# Shaping a nanobody against a UPF0235 protein

The target is EPN97_10845, a UPF0235 protein from Alphaproteobacteria, and the sequence used may be a single domain of it. The site combines a helical surface with neighbouring strands and loops, including both ends of the chain.

Target sequence: MPFKIHKQGVTVNVRLTPGARHDGIAGVVDAGDGKKALKISVRSPPEDGKANKELLALLAQEWGLPKSAFSLLSGDTNRQKVVLVAGDGQALFAQLAAWSASLD

Starting nanobody: QVQLVESGGGSVQAGGSLRLSCAASGVTVSTVDMGWFRQAPGKQREFVAAIDSEDGSTYYADSVKGRFTITRDNAKNTMYLQMDSLKPEDTAVYYCNALVPGRSGRLRSYWGQGTQVTVSS

Every structure here, and every gain, loss or tie, is computed rather than measured. Numbering runs sequentially along each chain, without an antibody scheme.

In the starting model, the nanobody's framework residues Phe37, Phe47 and Trp111 cover the target helix from Phe93 to Ala101. CDR1 and CDR2 meet the target's N-terminus, while CDR3 runs along its Val28–Asp30 strand. Each trial makes one swap in the baseline, the best design so far.

## Trial 1: E54D

E54D is predicted to bind more weakly than the baseline and is dropped. In CDR2, Glu54 forms salt bridges with target Lys4 and Lys35. Aspartate, a methylene shorter, keeps the Lys4 bridge but only rests against Lys35. Shorter reach may be the cost, and a new hydrogen bond from binder Ser53 to target Lys36 does not compensate.

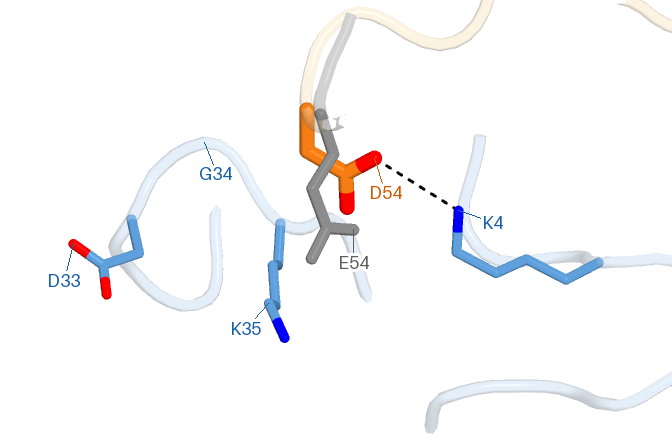
E54D, with the old side chain gray, the new one orange, and target Lys4, Asp33, Gly34 and Lys35 blue. In every panel, a dashed line is a polar contact in that particular model; the text goes by what most predictions agree on, which may be fewer bonds.

## Trial 2: L107K

Against this target, L107K is computed to be strongly unfavorable, so leucine stays. In CDR3, Leu107 makes a backbone hydrogen bond with target Val28 and lies across Val28, Val29, Asp30 and Lys36. The lysine variant cannot be placed reliably. A positive charge probably sits poorly between valines and another lysine.

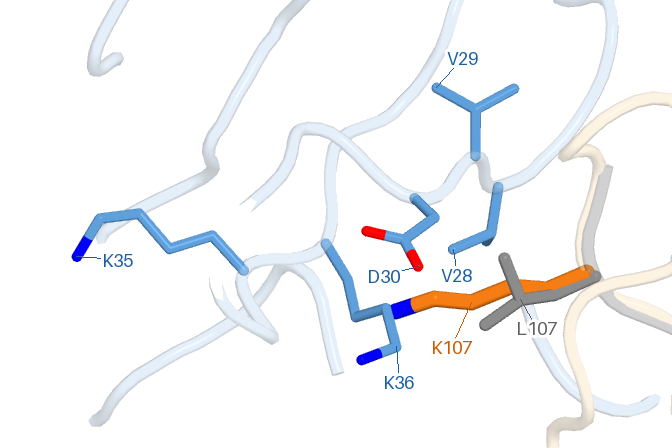
L107K overlaid on the earlier pose, with target Val28, Val29, Asp30, Lys35 and Lys36.

## Trial 3: D33E

Once D33E is introduced, the predicted interaction weakens sharply, and the swap is discarded. The binder's Asp33, in CDR1, touches target Met1 and hydrogen-bonds to its backbone. Glutamate preserves the charge yet gives no dependable binding geometry, which suggests that length matters here.

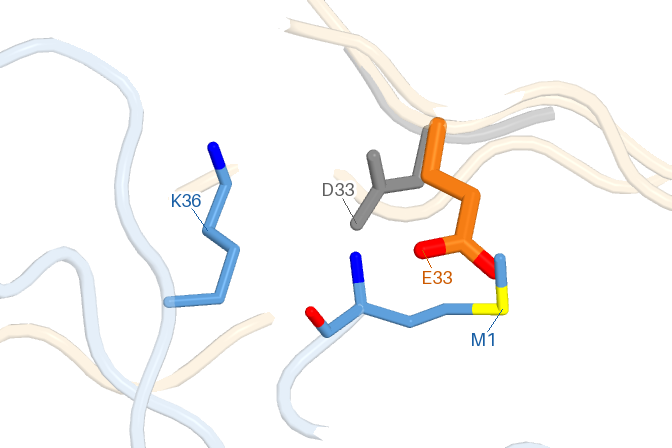
D33E overlaid on the earlier pose, beside target Met1 and Lys36.

## Trial 4: D33M

D33M is modelled as far weaker than the baseline, which stands. Methionine could in principle offer target Met1 a greasy neighbour, but it lacks the carboxylate that engages that residue's backbone. The variant's placement is too uncertain to confirm this explanation.

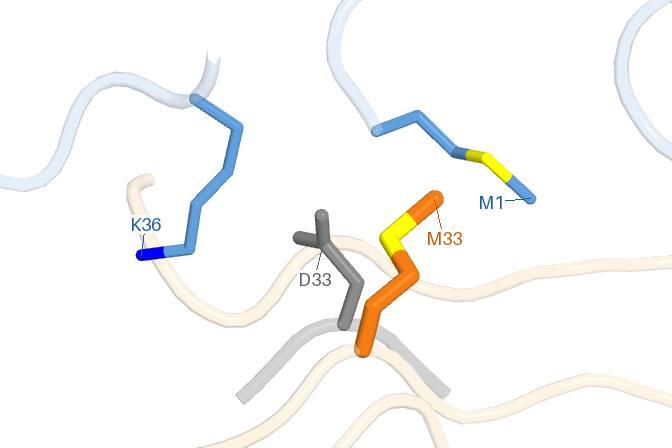
D33M with target Met1 and Lys36.

## Trial 5: R106Q

The prediction for R106Q is strongly unfavorable, and arginine remains. This CDR3 residue only grazes target Ala26, Val28 and Val29, yet replacing it with the shorter, neutral glutamine leaves no trustworthy pose. Those faint contacts do not explain so large a loss.

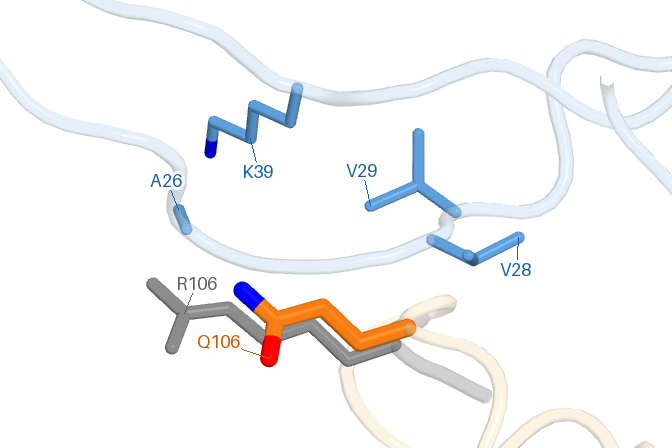
R106Q overlaid on the earlier pose, near target Ala26, Val28, Val29 and Lys39.

## Trial 6: E54R

With E54R in place, the predicted interaction strengthens, giving a new baseline. The binder gives up Glu54's salt bridges and puts a positive charge near target Lys4 and Lys35, which ought to be costly. Arginine does, however, extend the packing from target Lys35 to Gly34. Taken with the aspartate result, this suggests that reach counts for more than charge here.

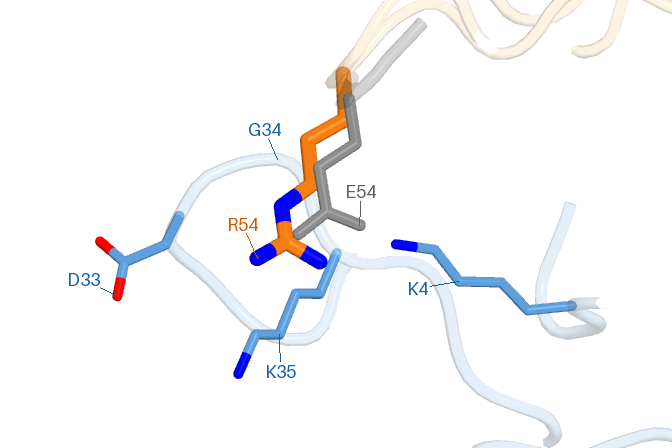
E54R among target Lys4, Asp33, Gly34 and Lys35.

## Trial 7: L107Y

L107Y is predicted to bind more strongly than the baseline and is carried forward. Tyrosine keeps leucine's backbone bond and packing along the target strand, and adds a hydrogen bond to Asp30. Elsewhere, binder Asp33 gains a salt bridge with target Lys36, while binder Ala50 and Asp52 settle against target Met1. The broad, uncharged ring seems to suit this surface, though the benefit may be spread across these changes.

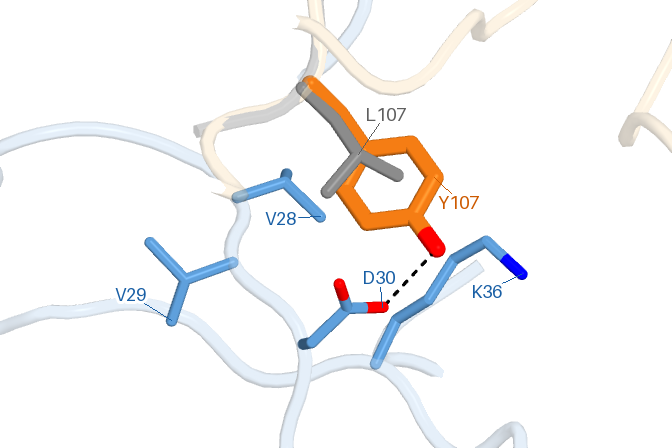
L107Y against target Val28, Val29, Asp30 and Lys36.

## Trial 8: D33N

D33N is computed to be strongly unfavorable for binding and is set aside. Asparagine has nearly aspartate's shape, but it loses the hydrogen bond to target Met1 and the bridge to Lys36, scarcely reaching either residue. Binder Ala50, Asp52 and Tyr59 also lose contact with Met1, so the carboxylate may help organize this whole patch.

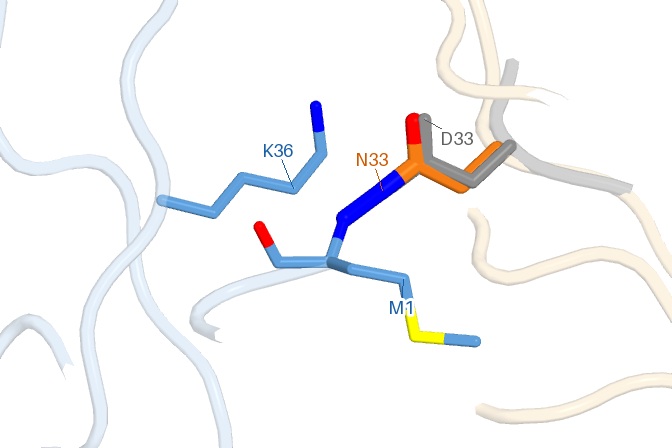
D33N beside target Met1 and Lys36.

## Trial 9: D33I

Introducing D33I greatly weakens the modelled interaction, so aspartate is retained. The branched, nonpolar side chain cannot reproduce the polar contacts with target Met1 and Lys36, and no reliable complex emerges. Together, the swaps at this CDR1 position point to a need for both short length and negative charge.

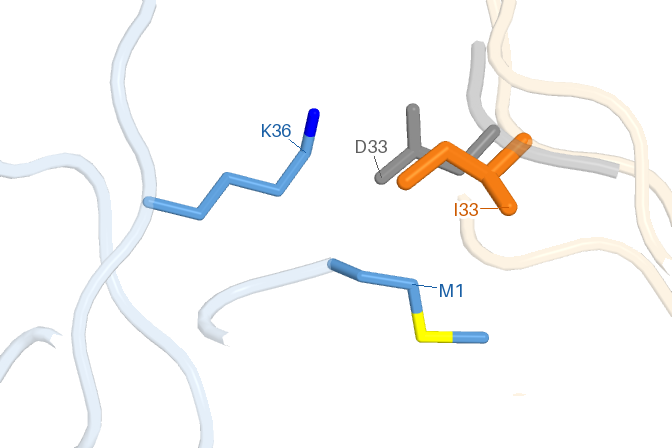
D33I near target Met1 and Lys36.

## Trial 10: S109N

S109N gives stronger predicted binding than the baseline and joins E54R+L107Y. In that background, CDR3's Ser109 only brushes target Ala101. Asparagine packs against Ala101 and hydrogen-bonds to the backbones of Ser100 and Ala101, while its own backbone bonds to target Asp104. The longer amide plausibly reaches carbonyls left exposed at the end of the helix.

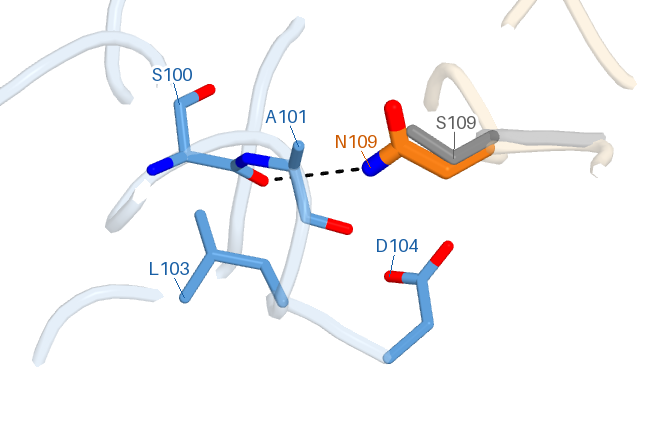
S109N with target Ser100, Ala101, Leu103 and Asp104.

## Trial 11: Y59K

For this target, Y59K is predicted to be unfavorable, and it is not kept. The CDR2 tyrosine lies against target Met1, Ile5 and Phe93. Lysine still touches Ile5 and Phe93 but loses its packing with Met1, as do binder Asp33 and Ala50. A flat ring probably fills this hydrophobic patch better than a flexible, charged chain.

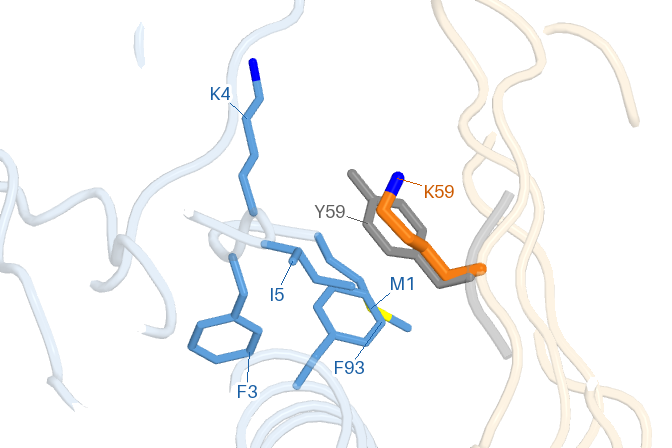
Y59K among target Met1, Phe3, Lys4, Ile5 and Phe93.

## Trial 12: D52E

After D52E, the computed interaction is essentially unaltered, and the baseline stays. Either acid at this CDR2 position rests against target Met1, so there appears to be room for the extra methylene. Binder Asp33 loses its Met1 packing and Arg54 its bond to the backbone of the target's own Asp33, while binder Asn109 gains one to the backbone of target Leu103.

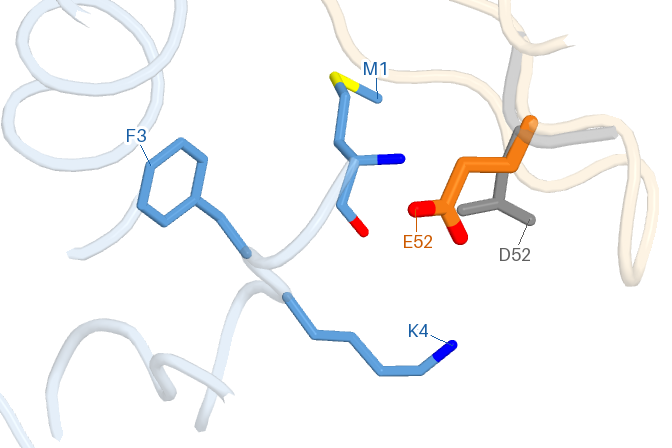
D52E beside target Met1, Phe3 and Lys4.

## Trial 13: N109I

N109I is predicted to bind far more weakly than the baseline and is dropped. Isoleucine's side chain cannot make asparagine's hydrogen bonds to target Ser100 and Ala101, and the variant finds no convincing pose. As the comparison with serine also suggests, this helix end seems to need a polar group with enough reach.

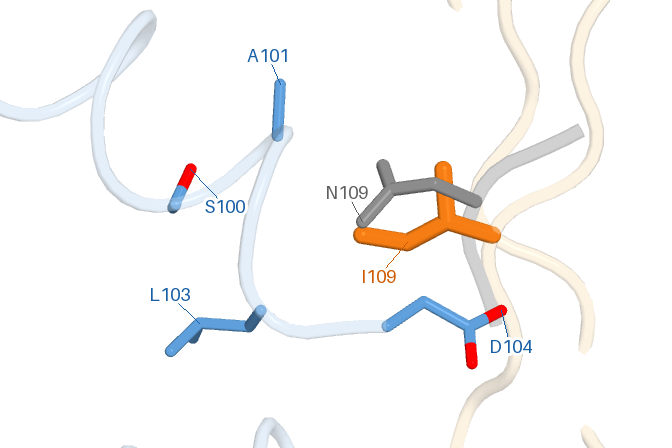
N109I near target Ser100, Ala101, Leu103 and Asp104.

## Trial 14: Y107M

Y107M has no appreciable effect on predicted binding, so tyrosine stays. Methionine preserves the backbone bond to target Val28 and the surrounding packing. The hydrogen bond to target Asp30 disappears, as does the bridge from binder Asp33 to target Lys36, so neither looks essential. Tyrosine's advantage over leucine may instead lie in how a longer, uncharged side chain fits the strand.

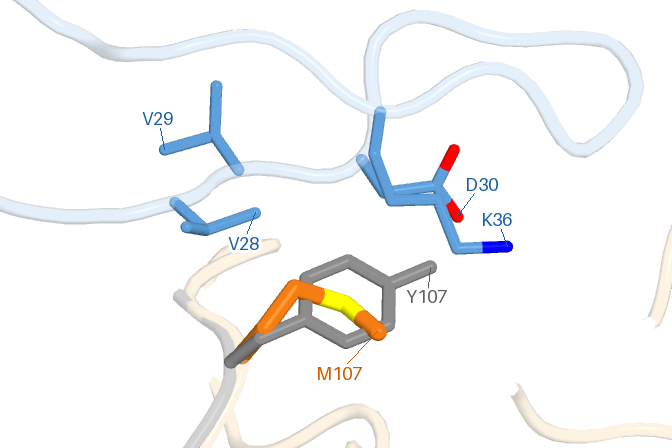
Y107M against target Val28, Val29, Asp30 and Lys36.

## Trial 15: S53D

Once S53D is made, the predicted interaction weakens severely, and serine is kept. In CDR2, Ser53 makes only glancing contact with target Lys36. An acid might seem a natural partner for that lysine, but the variant cannot be positioned with confidence. The contacts leave this loss unexplained.

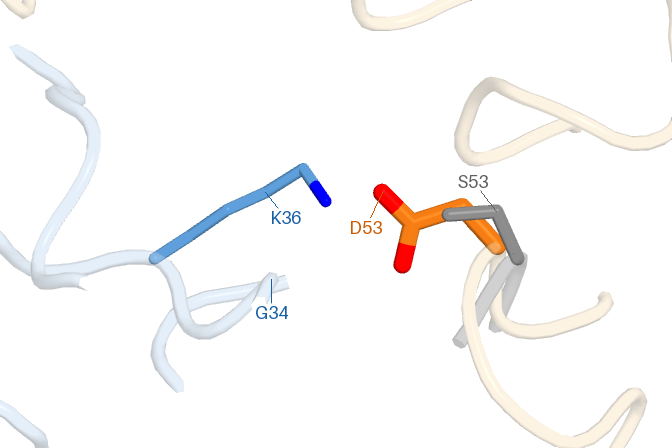
S53D overlaid on the earlier pose, with target Gly34 and Lys36.

## Trial 16: L99Y

L99Y is computed to be unfavorable, leaving the baseline unchanged. In CDR3, Leu99 leans on target Lys36, whereas tyrosine contacts Val28 instead. The smaller aliphatic side chain may fit better along the lysine's hydrocarbon stem.

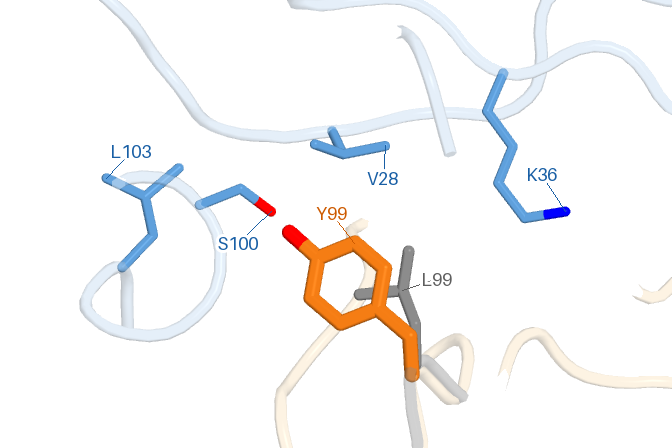
L99Y among target Val28, Lys36, Ser100 and Leu103.

## Trial 17: Y107P

With Y107P, the modelled interaction becomes much weaker, and the swap is rejected. Proline touches the same target residues as tyrosine but loses the hydrogen bonds to Val28 and Asp30. The bridge from binder Asp33 to target Lys36 also goes. Methionine managed without that bridge or the Asp30 bond, so the likelier cause is the broken backbone pairing with Val28: proline has no amide hydrogen and constrains the chain.

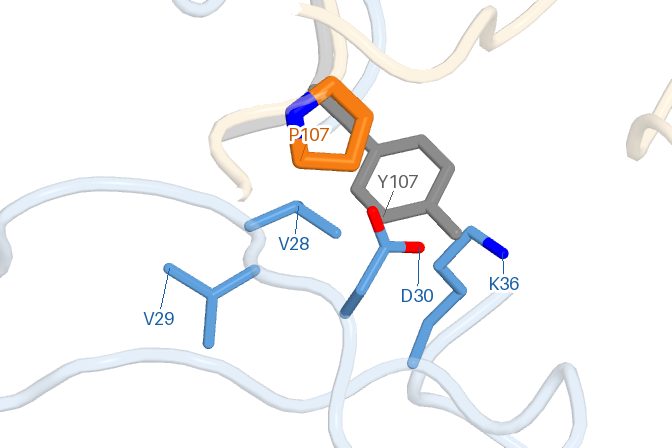
Y107P with target Val28, Val29, Asp30 and Lys36.

## The resulting design

The best design is E54R+L107Y+S109N. It is predicted to bind far better than the starting nanobody, and its interface is modelled with confidence.

Final sequence: QVQLVESGGGSVQAGGSLRLSCAASGVTVSTVDMGWFRQAPGKQREFVAAIDSRDGSTYYADSVKGRFTITRDNAKNTMYLQMDSLKPEDTAVYYCNALVPGRSGRYRNYWGQGTQVTVSS

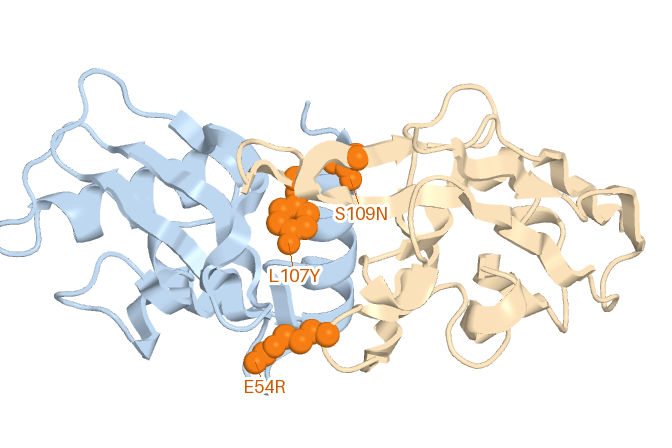
The final complex, with the target pale blue, the binder pale orange and the E54R+L107Y+S109N side chains as orange spheres.

## What this target wants

The predictions favor a CDR3 that holds both the target strand and the end of the helix. Binder position 107 does best with a long, uncharged side chain, tyrosine or methionine, and a backbone free to pair with target Val28. Position 109 favors asparagine, whose amide reaches the backbone of target Ser100 and Ala101.

Around target Met1, the models favor a short acid at binder position 33 and tyrosine's ring at 59, while 52 accepts either acid. Arginine is preferred at 54 despite the nearby target lysines, and leucine over tyrosine at 99. The framework's Phe37, Phe47 and Trp111 still cover the target helix, though no swap tests them.

The predictions argue against lysine or proline at binder position 107, isoleucine at 109, lysine at 59, and any lengthening or neutralizing of the binder's Asp33. They also favor keeping its Ser53 and Arg106, where even a lightly touching residue is costly to replace with the alternative tried.